Q: The target is a clostridial protein containing a Spo0A C-terminal domain: MRLMHSHSNAPALALRAIGMHSKYAGYGYSLAILRITHRHPEYIYRLPKMVYPRIMELFGCTRSALDRNIRFAIERTWENGNQALLSQLFGAFGTNWTPTNIEFISVMTDFILHGSFEDPSSDEKLQAEAL

The starting minibinder is: MEEFTFSEEAKKVFREAVKEIEKRMEKSGDPDEDYEGLLEKVIGSAVDYLFFGEPGEEAIIEEFRKLLEELEKKRKQ

Backbone model:
């Protein structure tokens, strides 16, 4: 069970697929959170209690910095990322709307759990989309 | 509620590794796959330990220190 959930790099592949740039601090925070929610989707409903304090301790950041850096990375992704995939995942959004941080984590977790990223062919699909 | 903790040493080495990787992504222009992959590995290893207890703190510290040593060798070349 655990090997099937955790031994792919599906969270990183999913973030790359939507076009979130790895240079932003929010990328690292999002990756860490998604690695946790991928294995424990129930934590989505309790991120501030169950997840954020451990992320803050690990990275040595404040709650405000955590929230702002994830927000920034999301906004840059909506500006410069994969618009078609973002629209597919988050609904019919124009460029004037973005999800909250928790909504983002929730939708991305669902994408990871139900998408092709749990399959070895995920890397192949991601490379094709980059063309 | 099961909780795993990093020592102050482990946290310091983790943060140093992340900072060094991110610095190299910026300094060399666009991030390349080697640095992005290293970032994923470092963050993933830390999360796996802190939330799932795998593999163990000593292994994590050793992994991060070895990575920092390899990065330092590349900078001098």

Where do they meet?

A: Two binder helices cover a hydrophobic target patch of Leu31, Ala32, Ile36, Leu58 and Phe59, bordered by Arg16, Arg35, Arg39, Arg54 and Glu57. All structures and binding effects here are computed, not measured. Each design edits the reference, meaning the best binder so far.

Q: Do the binder edits Phe14Met, Glu36Phe, Glu40Arg and Asp48Val undermine what the starting design does well?

A: Yes, severely, in the prediction. No reliable pose emerges. Phe14 covered target Leu58 and Phe59, while Glu36 and Asp48 paired with target Arg16 and Arg35. Losing these together while adding positive charge may be too much.

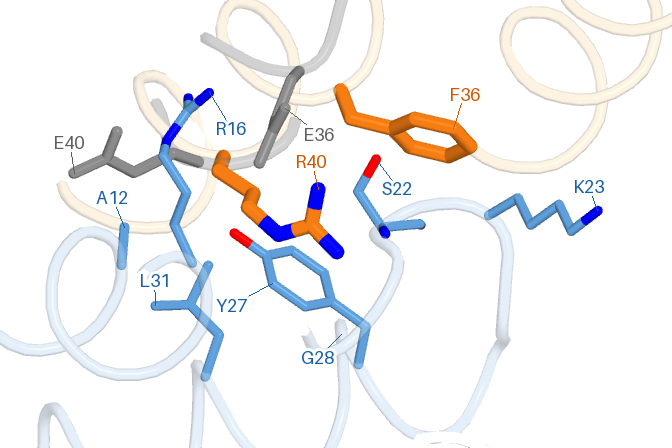
Glu40Arg and Glu36Phe laid onto the earlier pose near target Arg16, Tyr27 and Leu31, with old side chains gray, new ones orange and target residues blue. Each close-up shows one of several predicted models, with close polar atoms joined by dashes; the discussion ignores those that don't recur across predictions.

Q: How does binding shift, if at all, with Phe4Gln, Thr5Lys, Arg15Gly and Phe51Tyr?

A: Predicted binding shifts downward. Tyr51 adds a hydrogen bond to the backbone of target Met50, but Gly15 gives up arginine's bonds to the backbone of target Glu57 and Leu58, a plausible cost.

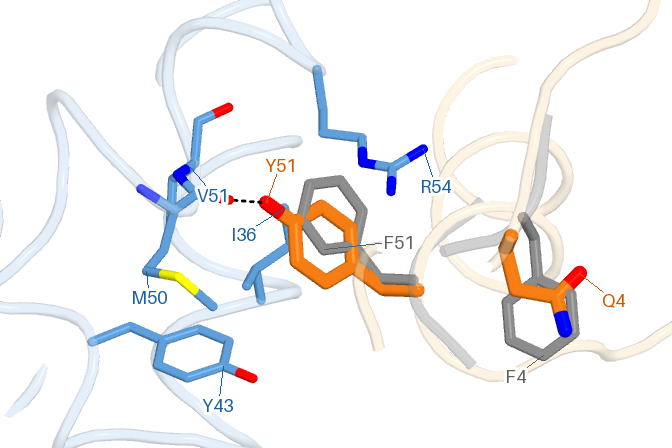
Phe51Tyr and Phe4Gln near target Ile36, Met50 and Arg54.

Q: Do Asp32Tyr, Glu40Asn, Gly44Met and Glu54Asp weaken binding?

A: No, they strengthen predicted binding, and this becomes the reference. Tyr32 newly reaches target Arg16 and His21, Asn40 hydrogen-bonds to target Tyr27, and Met44 lays a side chain over target Leu31 and Arg35 where glycine had none. Together these seem to outweigh Asp54 losing the salt bridge to target Arg39.

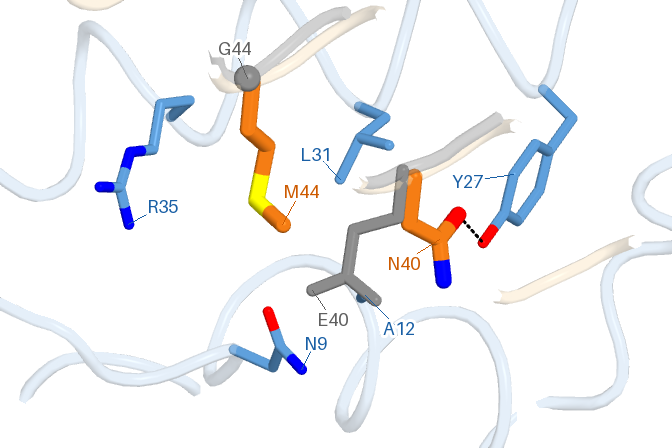
Glu40Asn and Gly44Met near target Tyr27, Leu31 and Arg35.

Q: Is the Phe6Met, Glu22Arg variant predicted to bind more strongly?

A: Yes, it appears to, and both edits carry forward. Met6 keeps the contact with target Leu58. In the first helix, Arg22 replaces an unengaged glutamate and hydrogen-bonds to the target's loop backbone at Ser22, Lys23 and Tyr24. Arginine's reach and hydrogen-bond donors probably suit those carbonyls.

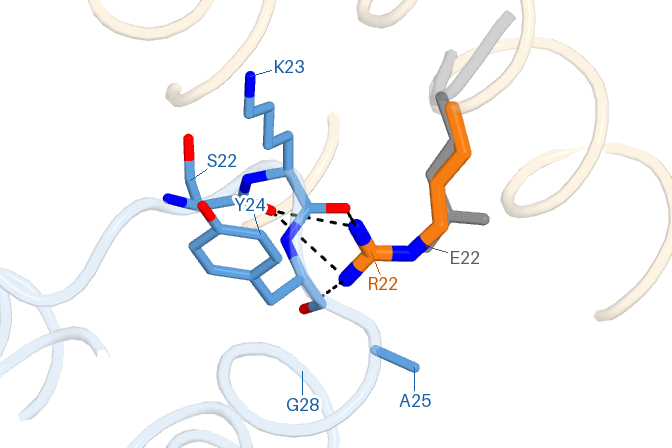
Glu22Arg beside target Ser22, Lys23 and Tyr24.

Q: Do Glu2Lys and Glu33Leu improve recognition of the target?

A: No, predicted recognition is unaffected, so the reference stays. Neither loop position holds the target before or after.

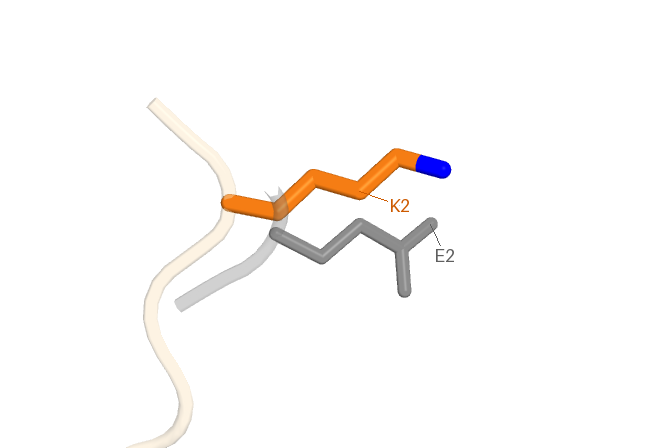
Glu2Lys, with no target residue close enough to draw.

Q: Do Glu36Ala, Met44Ile and Asp48His undermine the reference?

A: No, the design keeps pace in the prediction, without replacing it. Ala36 drops the salt bridge to target Arg16, His48 trades the one to target Arg35 for a hydrogen bond, and Ile44 still covers target Leu31. Neither bridge looks essential.

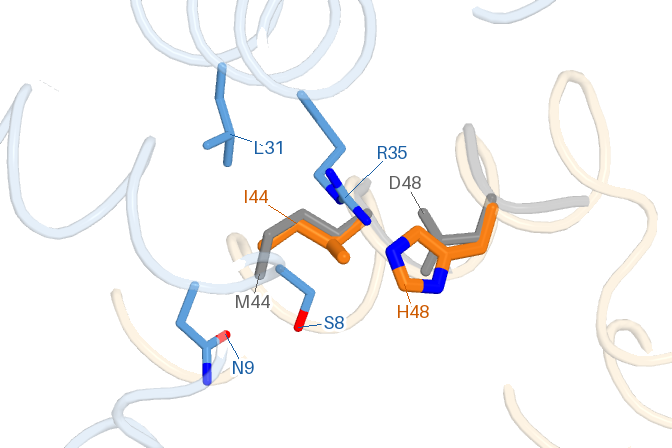
Met44Ile and Asp48His near target Ser8, Leu31 and Arg35.

Q: How does binding shift with Glu26Lys, Phe51Ile and Gly56Thr?

A: It shifts upward in the prediction, giving a new reference. Ile51 keeps target Ile36 and trades target Val51 and Arg54 for Arg35, so a compact, branched side chain may fit better here. Lys26 only grazes target Lys23, and Thr56 stays unengaged. Binder Arg15 also gains a bond to the backbone of target Phe59. No edit can take sole credit.

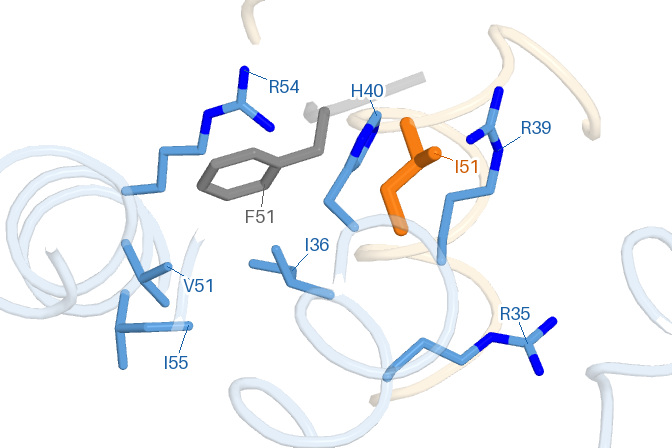
Phe51Ile among target Arg35, Ile36 and Arg54.

Q: Do Glu36Pro and Ala46Tyr weaken binding?

A: No, predicted binding looks unaffected, and the reference stands. Pro36 loses the links to target Arg16 and Ser22, which again seem dispensable. Tyr46 meets target Leu58, as alanine already did.

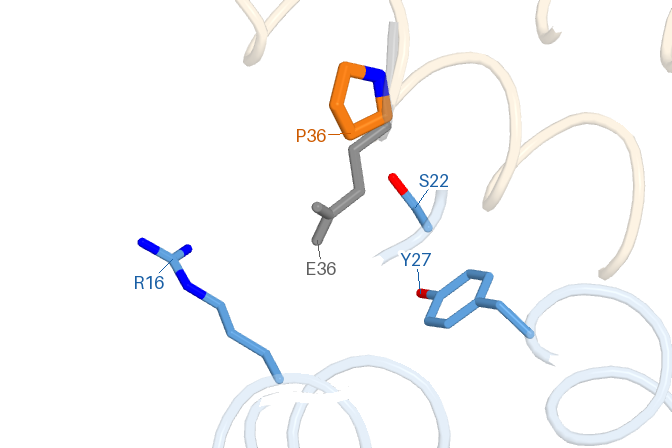
Glu36Pro near target Arg16, Ser22 and Tyr27.

Q: Is the Glu2Lys, Lys12Arg variant predicted to bind more strongly?

A: No, it appears comparable and is not kept. Glu2 only brushed target Arg54, and neither new side chain engages the target.

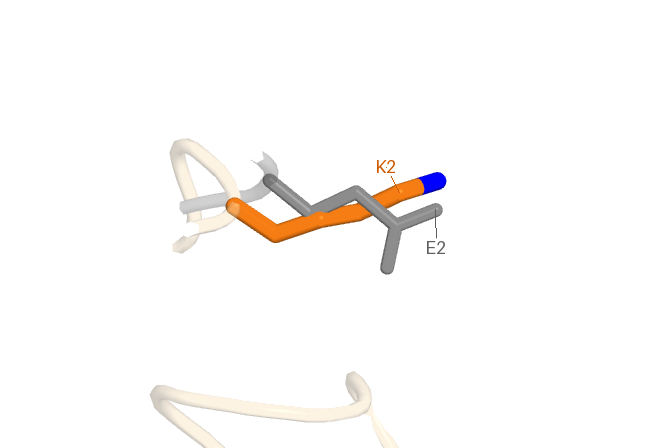
Glu2Lys, with no target residue within drawing range.

Q: Do Phe14Tyr, Glu36Asp and Phe52Ile improve recognition?

A: No, predicted recognition worsens. Tyr14 loses target Phe59, Asp36 loses target Arg16, and Ile52 scarcely reaches target Arg39, which phenylalanine lay against. Since position 36 tolerated other changes, the aromatic replacements are likelier causes.

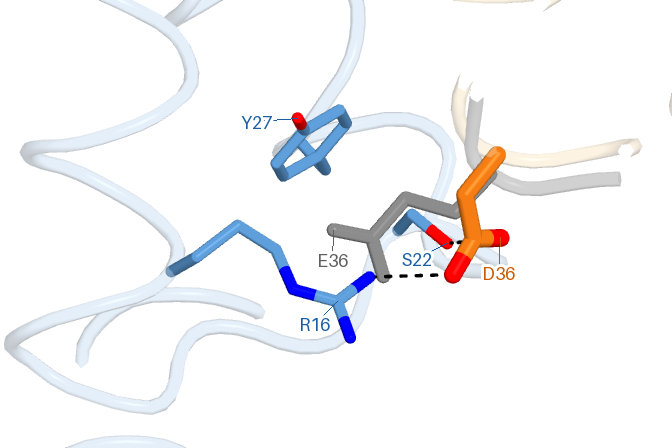
Glu36Asp near target Arg16, Ser22 and Tyr27.

Q: Do Met1Ile, Phe14Tyr, Arg15His and Ile43Leu undermine the reference?

A: Yes, predicted binding falls sharply. Tyr14 again loses target Phe59, the shorter His15 makes none of arginine's backbone bonds, and Leu43 loses target Ala32. Ile1 settles against target Tyr43, Met50 and Val51, apparently too little compensation.

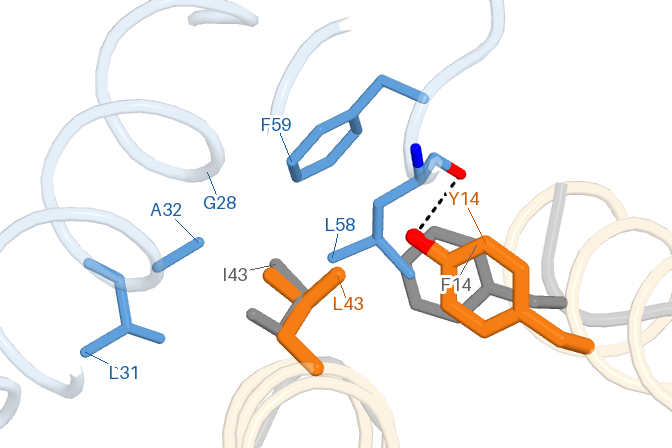
Ile43Leu and Phe14Tyr near target Ala32, Leu58 and Phe59.

Q: What happens to binding with Phe14Leu, Met25Tyr, Asp48Tyr and Leu50Phe?

A: It shifts far downward in the prediction, leaving no trustworthy pose. The original residues touched target Phe59, Ser22, Arg35 and Leu58, respectively. Shrinking one while enlarging the others may spoil the fit, but no contacts are available to confirm that.

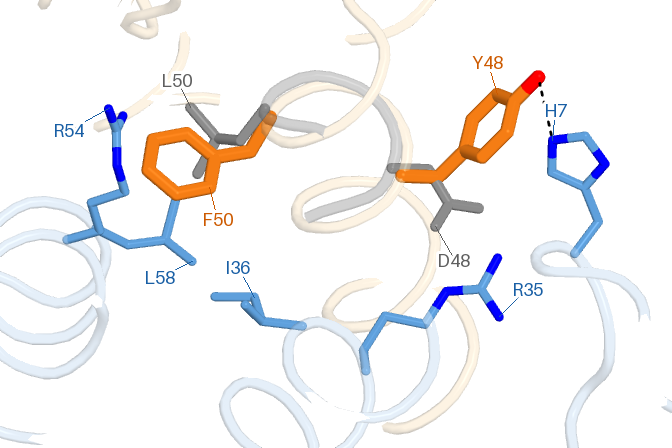
Asp48Tyr and Leu50Phe near target Arg35, Arg54 and Leu58.

Q: Do Glu2Lys and Phe4Tyr weaken binding?

A: No, predicted binding looks unchanged, and the reference remains. Both lie in the binder's N-terminal loop, with little or no target contact either way.

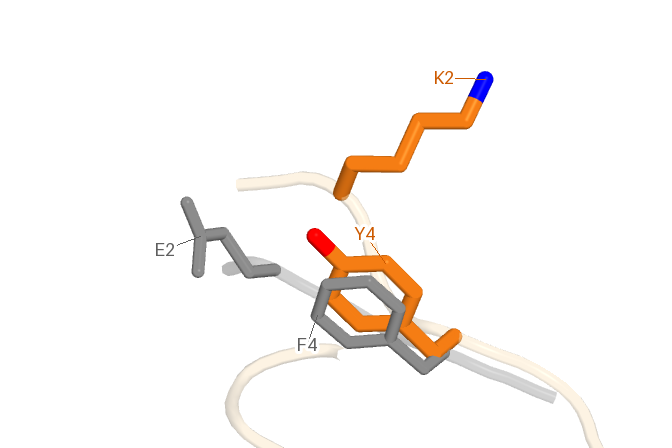
Glu2Lys and Phe4Tyr, with no target residue near enough to show.

Q: Is the Lys11Pro, Asn40Ser, Met44Phe variant predicted to bind more strongly?

A: No, it appears weaker. Pro11 loses the salt bridge to target Glu57 and may distort the first helix, while the shorter Ser40 loses the bond to target Tyr27. Phe44 adds contact with target Asn9 and Pro11 without rescuing the design.

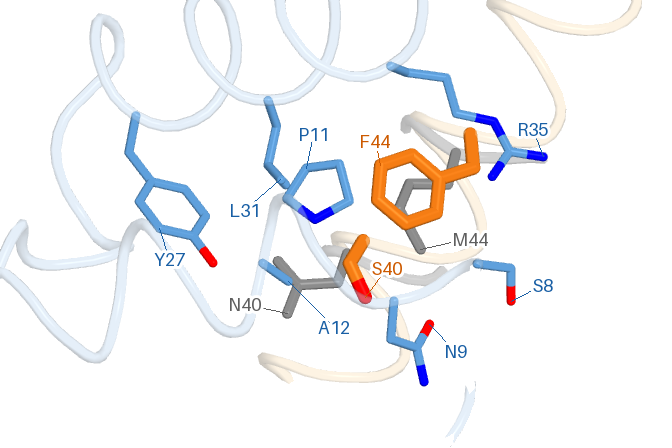
Met44Phe and Asn40Ser near target Pro11, Tyr27 and Leu31.

Q: Do Lys11Pro and Ile43Val improve recognition?

A: No, modelled recognition worsens. Pro11 lets go of target Glu57, and the smaller Val43 no longer reaches target Gly28. The pose also shifts, taking binder Phe14 off target Leu58 and Phe59.

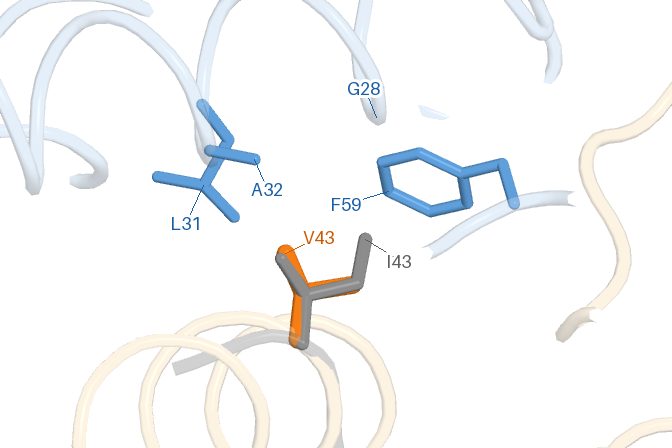
Ile43Val near target Gly28, Leu31, Ala32 and Phe59.

Q: Do Phe14Ile, Arg22Trp, Leu39Ile and Val47Phe undermine the reference?

A: Yes, the predicted loss is large. Ile14 loses target Phe59, Trp22 rests on the target loop without arginine's hydrogen bonding, and Ile39 leaves target Tyr27. Phe47 extends to target Ile55, Leu58 and Phe59, but its bulk may crowd the space valine fitted.

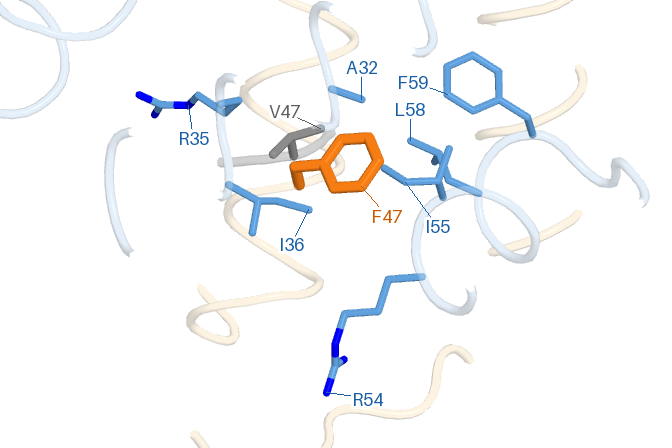
Val47Phe among target Ala32, Ile36, Leu58 and Phe59.

Q: How does binding shift with Glu3Ile, Arg22Lys, Ile43Val and Leu50Phe?

A: Predicted binding shifts downward. Ile3 cannot keep the salt bridge to target Arg54, Val43 again misses target Gly28, and Phe50 leaves target Leu58 for Arg54 and Glu57. Lys22 still bonds to the target's loop backbone, making it a less likely cause.

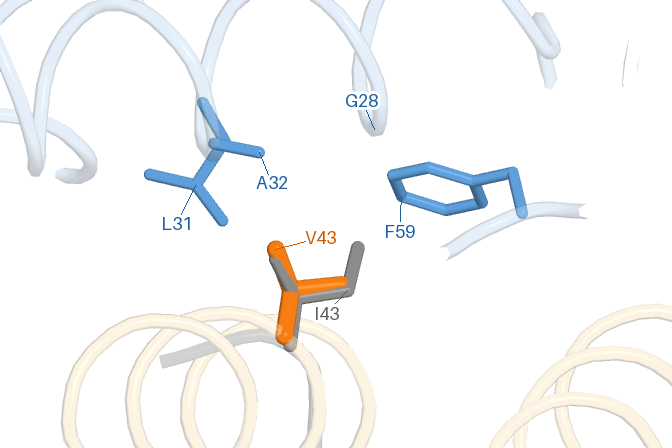
Ile43Val facing target Gly28, Leu31, Ala32 and Phe59.

Q: Do Met1Ile, Phe14Leu and Asp48Thr weaken binding?

A: Yes, they are predicted to. Ile1 sits more closely against target Tyr43 and Met50, and Thr48 swaps the salt bridge to target Arg35 for a hydrogen bond. Histidine made a similar swap in a comparable design, so suspicion falls on Leu14, which loses target Phe59.

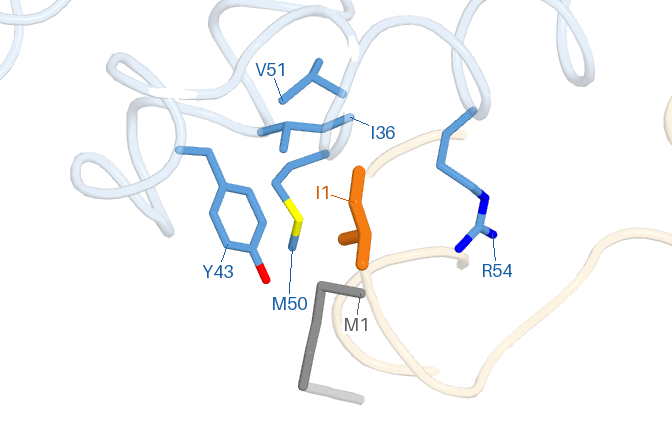
Met1Ile near target Tyr43 and Met50, with the old binder laid onto the new pose.

Q: Which design is best overall?

A: The one combining Phe6Met, Glu22Arg, Glu26Lys, Asp32Tyr, Glu40Asn, Gly44Met, Phe51Ile, Glu54Asp and Gly56Thr. It is predicted to bind far better than the start, with a confidently modelled interface. Its sequence is: MEEFTMSEEAKKVFREAVKEIRKRMKKSGDPYEDYEGLLNKVIMSAVDYLIFGDPTEEAIIEEFRKLLEELEKKRKQ

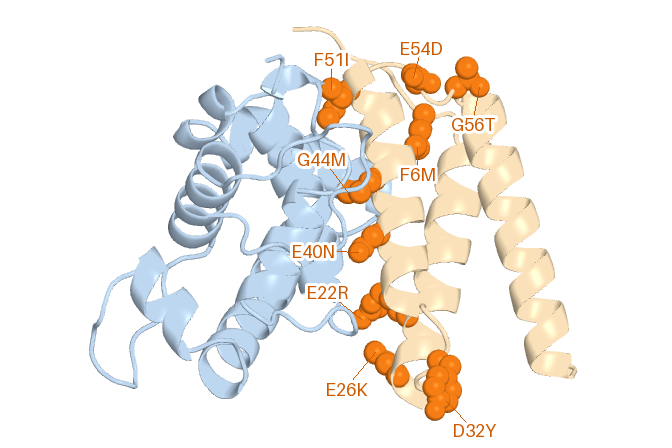
The final complex, with the target pale blue, the binder pale orange and side chains that differ from the start as orange spheres.

Q: What does this target want from a binder?

A: The predictions favor a closely fitted hydrophobic centre: binder Phe14 over target Leu58 and Phe59, Ile43 against target Gly28, Leu31 and Ala32, and Val47 and Ile51 by target Ile36. Binder Leu39, Met44 and Leu50 extend that surface.

Around it, they favor long, positive side chains at binder positions 15 and 22 for bonding to target backbone, Lys11 for target Glu57, and Asn40 for target Tyr27. Binder positions 2 and 36 look permissive, and position 48 need not be acidic.

They disfavor replacing binder Phe14, Arg15 or Ile43, putting proline at 11, and placing phenylalanine at 47 or 50. These edits always came with others, so their individual costs remain inferences.